# Fitting a helical minibinder to a DUF4387 protein

How can a pair of helices hold a surface that mixes greasy side chains, charges and exposed backbone? Nonpolar groups need close packing, while polar groups need partners to replace the water they lose. This site, formed mostly by strands and loops of a DUF4387 family protein from Micromonosporaceae, poses both problems.

Target sequence: MSDIRSDCSTFRTRNAGAFLVSADMVFNTEEAYLKWRDSGVVNAEAIAELLRVDPATVQVIDYPSANAIKVTMPRRTVAGGPDDTDLDSAAQFVPLLSLRLP

Starting binder, 93 residues: SKQEAKVYLFFIGSDVADELVERFMRRKYGLGSPSEPFTRAQILEQLRLLLKVHKKRDKLIKKFVKEFDVSKYSEEELEKVQEEFILKVLAQQ

This is the structural model for those sequences.
């Protein structure tokens, strides 16, 4: 059973300004993209629960033209601030790797 | 397609949208310091603007894939196209 990262040609996290972070998932094939999109498991509520953030602040953005999904949410610490130990916010998105197809 | 993924990485993988929306929010609320925190309400507004930009940007990507040969454009030229597009979206706010 493949996980979401293994179905992606790109799984990339980054800061989205000083206060937001995002994960970009570009899928290997249109089939892989449709599989994950249509499964419904990549949704704001599920992601908010996994990442322990307010679901109202999580956005799941679909880019069907590029077989891609983007997740945006608030950063736990201000980017580049004194408590920032994860400049590219990679650790904050690790729980996304727990998503599984039903 | 490989071209669709390449166009995506130029537009979605860059900071242009995030930087412009944050700059717009800071100007709107008079926040001078880049590190000055947004309130929760301002974060929700920032997210709403980003969603609007992203939804319109998918149409731009689709148009680029069909109508332009992206291999003939530098990364800087593609960023300028995206910047002009996003500024027009924000000007309607």
């Amino acid at each position: 059973m493949s996980d979401i990262r293994s179905d992606c040609s790109t799984f990339r996290t980054r800061n989205a300004g000083a206060f937001l972070v995002s994960a970009d998932m570009v899928f290997n094939t249109e089939e892989a993209y449709l599989k994950w999109r249509d499964s419904g498991v990549v949704n704001a509520e599920a992601i908010a629960e996994l990442l322990r953030v307010d679901p109202a602040t999580v956005q799941v953005i679909d880019y069907p033209s590029a077989n891609a999904i983007k997740v945006t949410m608030p950063r736990r610490t201000v980017a580049g601030g004194p408590d920032d130990t994860d400049l590219d916010s990679a650790a904050q998105f690790v729980p996304l790797l727990s998503l599984r197809l039903p | 397609s490989k071209q669709e993924a390449k166009v995506y990485l130029f537009f979605i993988g860059s900071d242009v949208a995030d930087e412009l929306v944050e700059r717009f929010m800071r100007r709107k609320y008079g926040l001078g310091s880049p590190s000055e925190p947004f309130t929760r309400a301002q974060i929700l507004e920032q997210l709403r603007l980003l969603l609007k930009v992203h939804k319109k940007r998918d149409k731009l990507i689709k148009k680029f894939v069909k109508e332009f040969d992206v291999s003939k454009y530098s990364e800087e030229e593609l960023e300028k196209v995206q910047e002009e597009f996003i500024l027009k979206v924000l000007a309607q706010q």

Every structure and binding effect here is predicted by computation, not measured in a laboratory. Each step makes one or two swaps in the incumbent, the best design so far. Swapped residues always belong to the binder, and the residues they contact belong to the target.

## Helix 2 and the surface around target Tyr63

What does Ser35Asp/His54Pro do, when Ser35 grazes target Phe19 and His54 packs on Ile61, Tyr63 and Lys70, also hydrogen bonding to Tyr63? The modelled interface deteriorates, and no reliable pose emerges. Proline removes the imidazole and tends to break helices, making it the likelier cause, though the swaps are not tested separately.

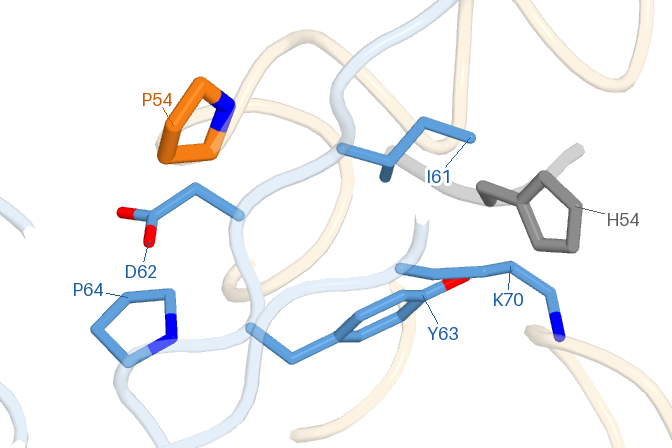
His54Pro overlaid on the earlier pose near target Ile61, Tyr63 and Lys70, with the old side chain gray, the new one orange and target residues blue. Each close-up shows one of several predicted models, with close polar atoms joined by dashes; the text goes by what most predictions agree on, which may be fewer bonds.

Does Arg48Glu matter, reversing a charge that only brushes target Gln59? It is predicted to be neutral, so the incumbent stays. Glutamate brushes Gln59 too, and although binder Lys62 loses contact with target Ser65, charge at 48 seems unimportant.

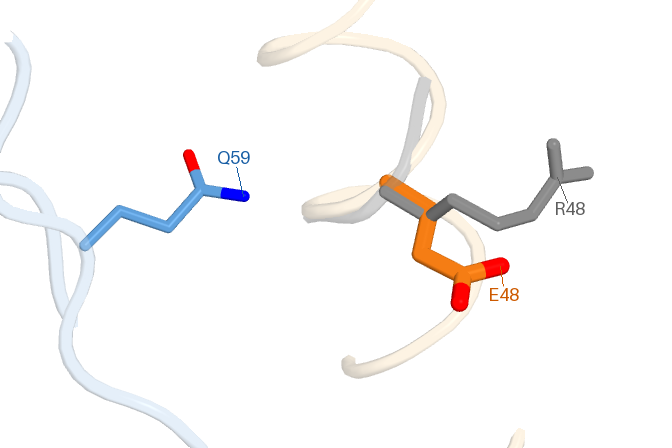
Arg48Glu beside target Gln59.

How about Ile12Leu/His54Glu, which replaces two residues that pack on target Tyr63? Predicted affinity is lower, and the binder cannot be placed with confidence. Leucine is a modest change, whereas glutamate trades a ring for a charge, so losing histidine is again a plausible but unproven explanation.

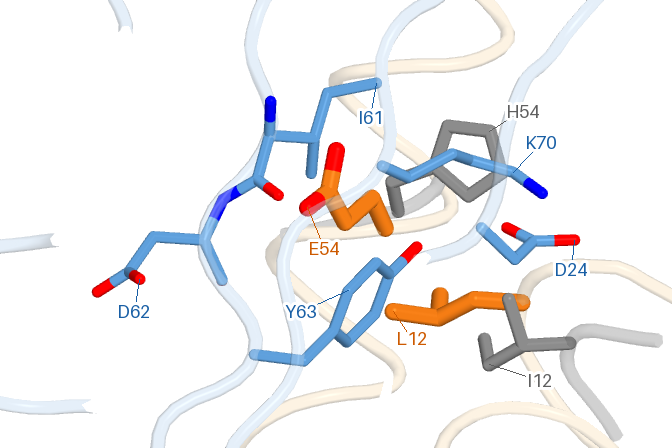
Ile12Leu/His54Glu overlaid on the earlier pose, with target Asp24, Ile61, Tyr63 and Lys70.

Ser14 lightly touches target Arg14, while Asp58 packs on Tyr63 and Pro64 and hydrogen bonds to Ser65. What follows from Ser14Tyr/Asp58Ile? The predicted effect is negative, with no dependable pose. Isoleucine cannot make aspartate's side-chain hydrogen bond, and tyrosine may also crowd its new surroundings.

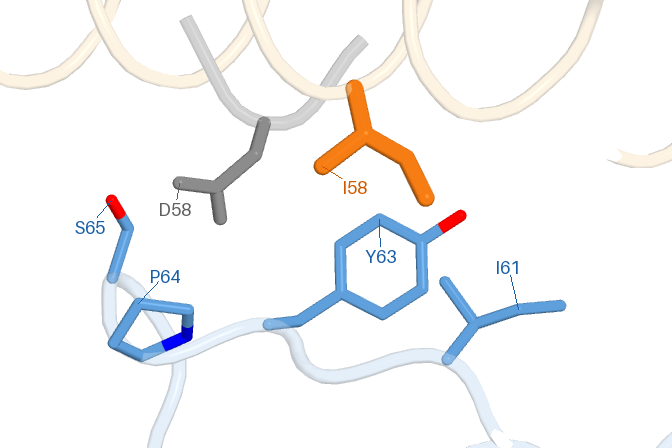
Asp58Ile overlaid on the earlier pose near target Tyr63, Pro64 and Ser65.

## The regions around target Arg14 and Leu20

What comes of Gly13Glu/Gln46Leu, given that Gly13 bonds through its backbone to target Arg12 and Gln46 packs on Leu20? Predicted affinity is about the same, and neither swap is kept. The backbone of Glu13 bonds to Arg14 instead, and Leu46 still packs on Leu20. Binder Ile12 gains contact with target Asp24 while binder Lys62 leaves Ser65, so the exchange looks roughly even.

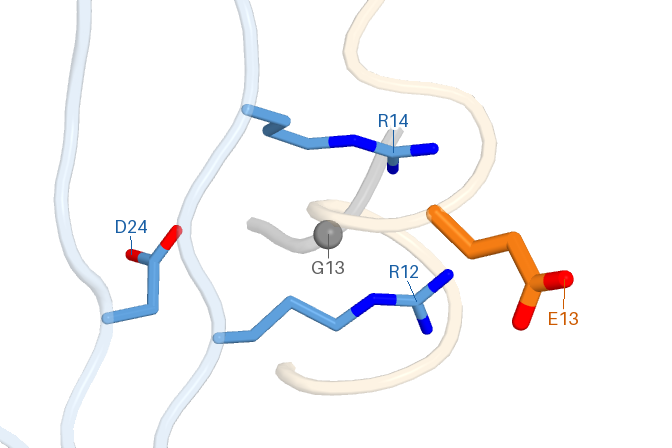
Gly13Glu with target Arg12, Arg14 and Asp24.

Would larger rings help in Ile12Tyr/Leu47Tyr? Ile12 rests on target Tyr63, and Leu47 packs on Leu20, Thr57 and Gln59, with a backbone hydrogen bond to Gln59. The variant is predicted to bind more weakly, and its placement is uncertain. Either rigid ring could be too bulky for a space that suits an aliphatic chain.

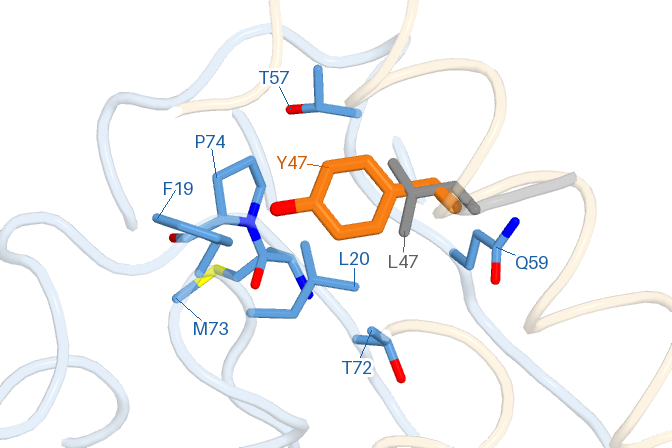
Leu47Tyr overlaid on the earlier pose among target Leu20, Thr57, Gln59 and Thr72.

Asp18 forms a salt bridge with target Arg14 and packs on Ala16, whereas Ile43 just reaches Leu20 and Pro74. How does Asp18Glu/Ile43Asn fare? It is predicted to be deleterious, leaving no trustworthy pose. The longer acid may fit poorly, or asparagine may remove useful hydrophobic packing.

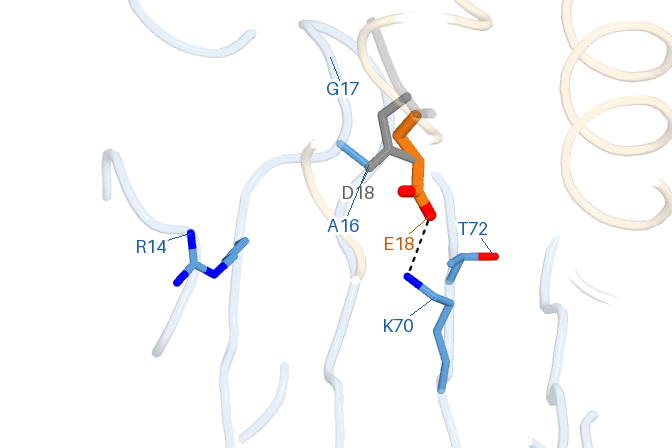
Asp18Glu near target Arg14, Ala16 and Gly17.

What happens with Glu4Phe/Arg26Gly, when Glu4 packs on target Ser65 and Arg26 skims Phe19? The modelled interface deteriorates, without a convincing pose. Those sparse contacts explain little, although glycine could destabilize helix 1.

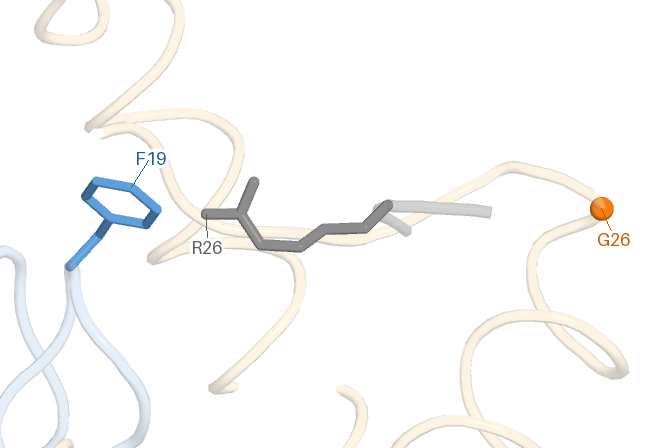
Arg26Gly overlaid on the earlier pose beside target Phe19.

What does Phe38Tyr/Leu47Arg make of Phe38's packing on target Phe19 and Leu47's seat among Leu20, Thr57 and Gln59? The predicted effect is neutral, and the incumbent stands. Tyr38 makes no lasting contact, but binder Glu22 and Pro34 now pack on Phe19. Arg47 keeps its packing and backbone bond with Gln59 and adds a hydrogen bond to the backbone of Ala56. These gains may offset lost packing on Leu20.

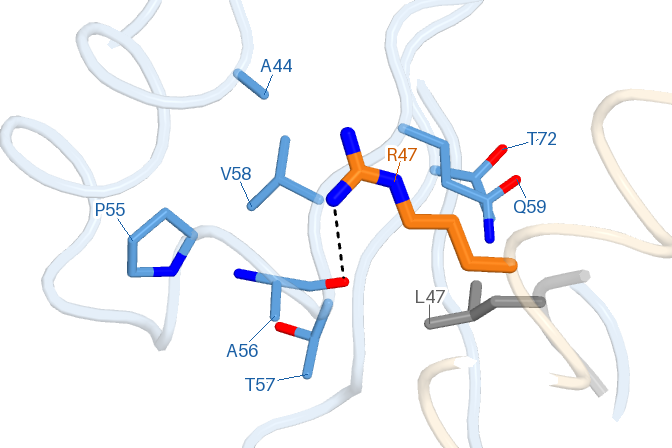
Leu47Arg with target Ala56, Thr57 and Gln59.

## Charged contacts and their neighbours

Arg57 hydrogen bonds to target Tyr63 but sits near the like charge of Lys70. What results from Ile43Pro/Arg57Glu, which also replaces the lightly engaged Ile43? Predicted affinity is lower, and no pose is well supported. Glutamate should relieve the repulsion, but it gives up arginine's bond, and proline may distort helix 2.

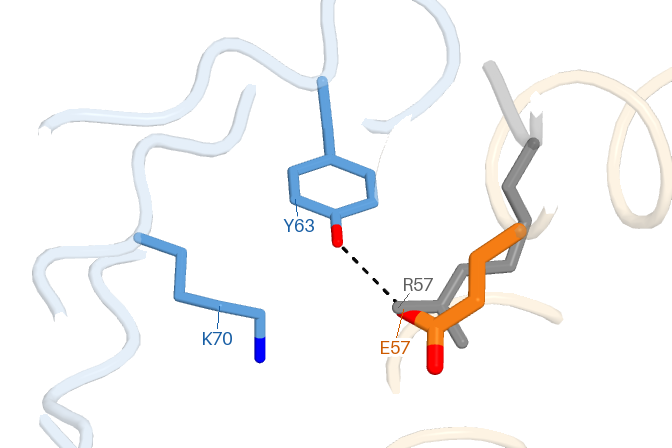
Arg57Glu near target Tyr63 and Lys70.

And if that charge reversal comes as Leu44Gln/Arg57Glu, replacing a leucine that packs on target Ala56 and Thr57? Predicted affinity is essentially unchanged, so the pair is set aside. Gln44 keeps only Ala56, binder Ile43 takes up Thr57, and Glu57 has no persistent partner. Since Glu57 is tolerated here, proline probably caused the previous step's loss.

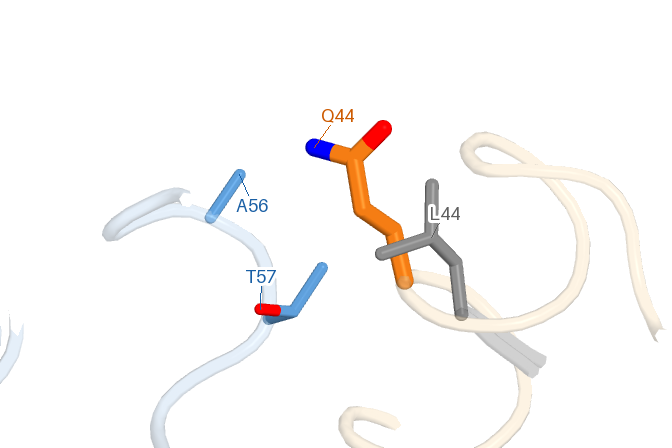
Leu44Gln beside target Ala56 and Thr57.

Can Asp18Val alone trade the salt bridge with target Arg14 for more nonpolar surface beside Ala16? The design is predicted to bind more weakly and has no reliable pose. Valine lacks the charge and is a poor helix former. With the earlier glutamate variant also faring poorly, the position may need both shortness and acidity, though only valine is tested alone.

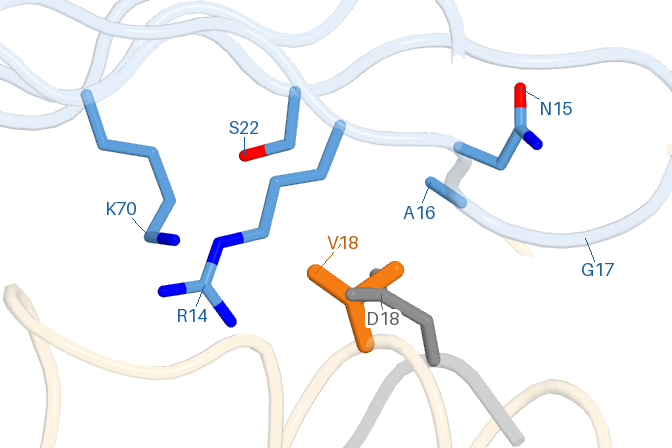
Asp18Val near target Arg14, Ala16 and Gly17.

## Along target residues 59 to 65

Lys6 has no stable target contact, and Leu51 only grazes Gln59 and Ile61. What does Lys6Asn/Leu51Arg bring? The modelled interface improves, and this design becomes the incumbent. Asn6 has no steady partner at this stage, but Arg51 packs on Gln59, perhaps because its long chain reaches farther along the strand. Binder Ile12 and Asp58 also gain packing on target Asp24 and Ser65, respectively. Neither swap can claim the credit alone.

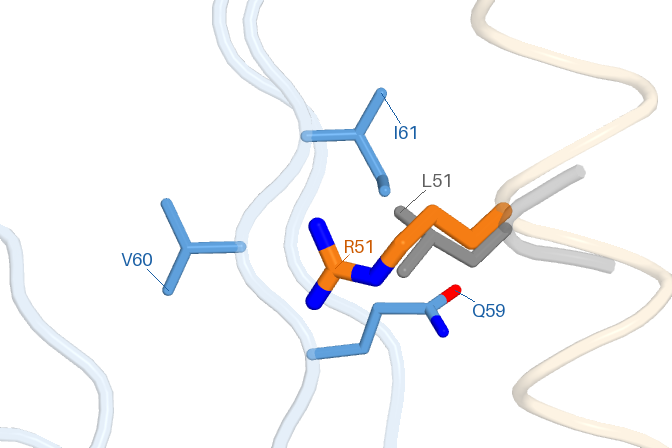
Leu51Arg beside target Gln59, Val60 and Ile61.

Do similar but larger side chains serve in His54Tyr/Asp58Glu? His54 still lies against target Ile61, Tyr63 and Lys70, while Asp58 packs along Tyr63 to Ser65 and bonds to both the backbone and side chain of Ser65. Predicted affinity is far lower, with no credible pose. Keeping a ring and an acid is apparently not enough, probably because these hydrogen bonds depend on exact reach.

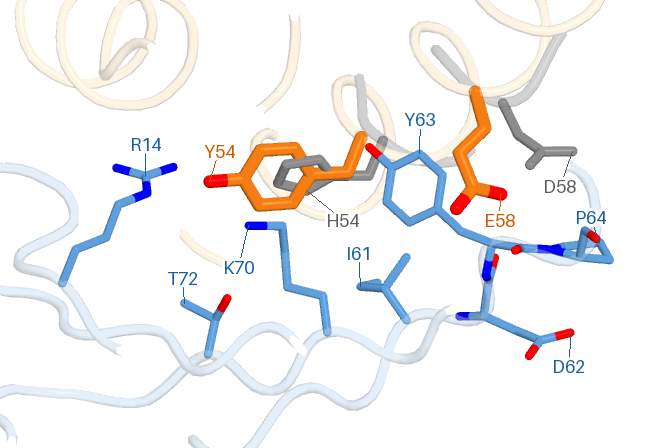
His54Tyr/Asp58Glu overlaid on the earlier pose near target Ile61, Tyr63, Pro64 and Lys70.

What should we expect of Glu19Asn/Arg57Lys, when Glu19 has no regular partner and Arg57 now simply packs on target Tyr63? The variant is predicted to bind much more tightly, and both swaps are carried forward. Yet Asn19 merely brushes Gly17, Lys57 hardly reaches Tyr63, and binder Leu9 loses target Thr10. The contacts do not explain so large a gain.

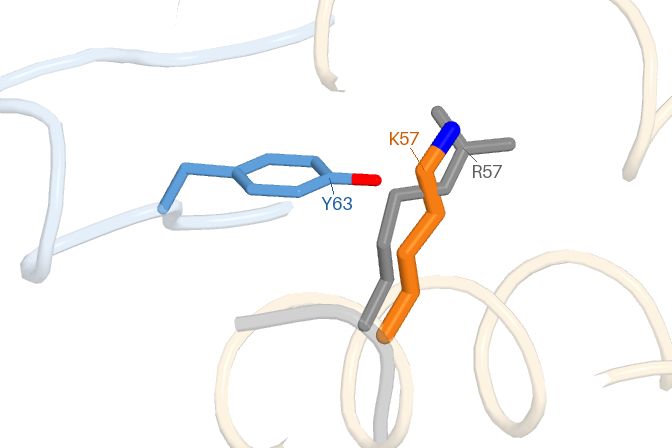
Arg57Lys beside target Tyr63.

Can Lys56Glu matter when Lys56 makes no sustained contact with the target? The predicted effect is positive, giving a new incumbent. Glu56 makes no such contact either, so any explanation is indirect, perhaps a better charge balance among the binder's many lysines.

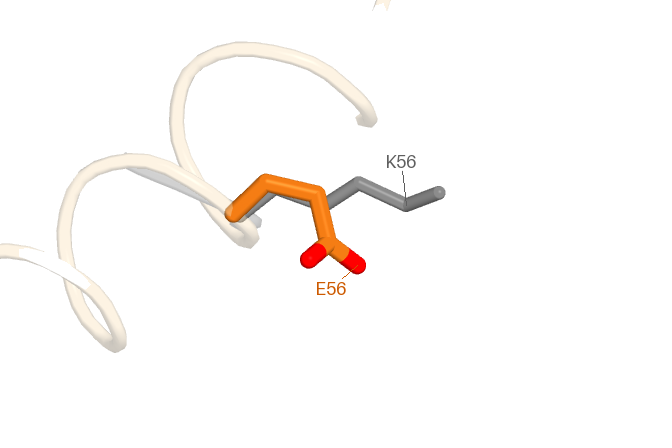
Lys56Glu, with no target residue close enough to draw.

## From the Phe19 loop to the Ser65 loop on the target

Binder Phe38 packs on target Phe19, and binder Ile61 on target Ser65. Where does Phe38Ala/Ile61Leu lead? The modelled interface deteriorates sharply. Ala38 loses its contact, Leu61 touches Ser65 and Ala66, and the pose shifts. In helix 1, Asn6 and Val7 give up contacts while Tyr8, Leu9 and Ile12 gain them. The missing ring or leucine's different branching could be responsible.

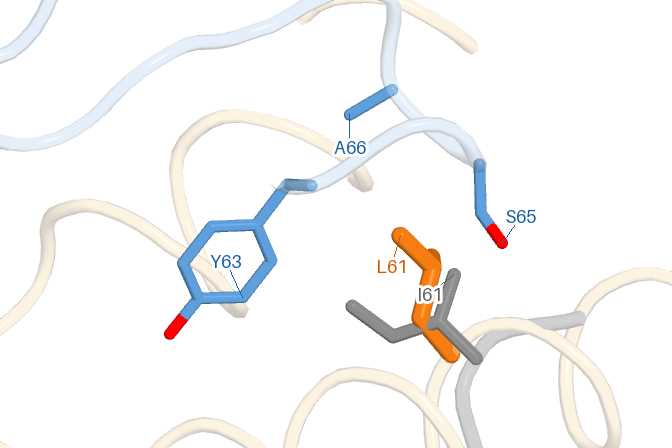
Binder Ile61Leu near target Tyr63, Ser65 and Ala66.

What about Asp15Glu/Asp58Ser, which alters Asp15's salt bridge with target Arg14 and Asp58's hydrogen bonds to Ser65? It is predicted to be strongly deleterious. Glu15 packs on Arg14 without the salt bridge, Ser58 keeps only its packing on Tyr63, and other helix 2 contacts fall away. One side chain seems too long and the other too short, though their shares of the loss are unknown.

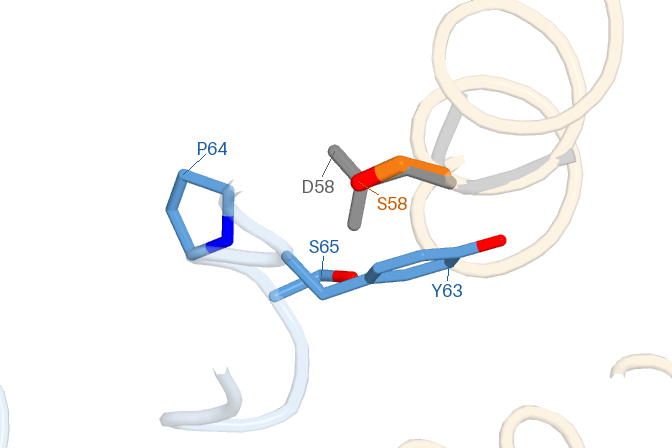
Asp58Ser near target Tyr63, Pro64 and Ser65.

Leu50 lightly touches target Leu20, Gln59, Ile61 and Thr72, while Arg51 packs on Gln59 and now bonds to the backbone of Val60. How does Leu50Phe/Arg51Ala turn out? Predicted affinity is much lower. Phe50 packs widely, on Ala16, Leu20, Ile61, Lys70 and Thr72, and Ala51 rests on Ile61. However, the Val60 bond disappears, as does binder Leu47's backbone bond to Gln59. The extra packing may not repay those losses, or the ring may wedge the helix away.

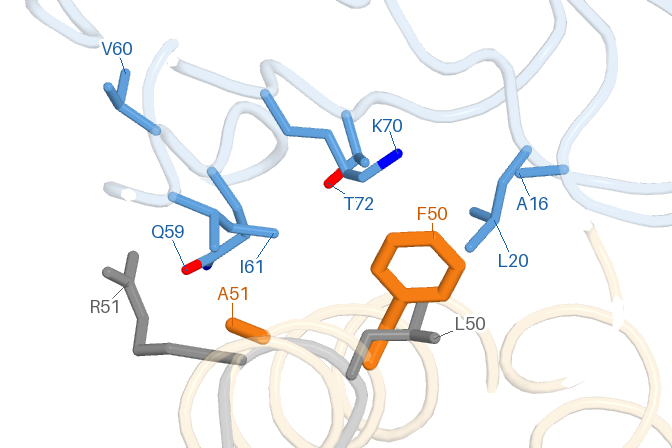
Leu50Phe/Arg51Ala among target Leu20, Gln59, Val60, Ile61 and Thr72.

## What this target wants

The best design carries Lys6Asn/Glu19Asn/Leu51Arg/Lys56Glu/Arg57Lys. It has a confidently modelled interface and is predicted to bind much more tightly than the starting binder.

Final sequence: SKQEANVYLFFIGSDVADNLVERFMRRKYGLGSPSEPFTRAQILEQLRLLRKVHKEKDKLIKKFVKEFDVSKYSEEELEKVQEEFILKVLAQQ

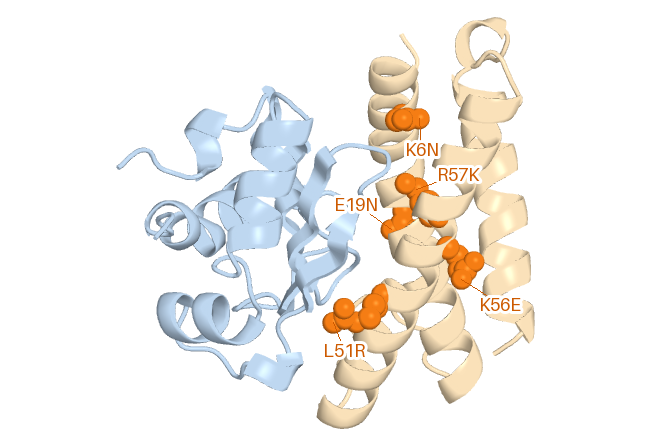
The final complex, with the target pale blue, the binder pale orange and side chains that differ from the start as orange spheres.

Helix 1 ends up seated differently. Binder Asn6 bonds to the backbone of target Ser65, and binder Val7, Phe10 and Phe11 cover the area around target Val26, where Tyr8 and Leu9 originally lay. Those three nonpolar residues are never swapped, so their importance is inferred from the model alone.

The predictions favor keeping short acids at binder positions 15 and 18 near target Arg14, histidine at 54 against target Tyr63, and aspartate at 58 for target Ser65. They also favor a long hydrogen-bond donor at 51, reaching the backbone of target Val60. Binder Phe38 and Leu47 supply packing on target Phe19 and Leu20, although a variant with tyrosine and arginine there is tolerated. Asn19, Glu56 and Lys57 are worth retaining despite their slight or absent contacts.

The predictions disfavor proline or glycine introduced within the helices, bulky rings at 47 or 50, and changes in length at the binder's key polar contacts. Most of this evidence comes from paired swaps, but it suggests that this surface rewards precise polar reach more than added hydrophobic bulk.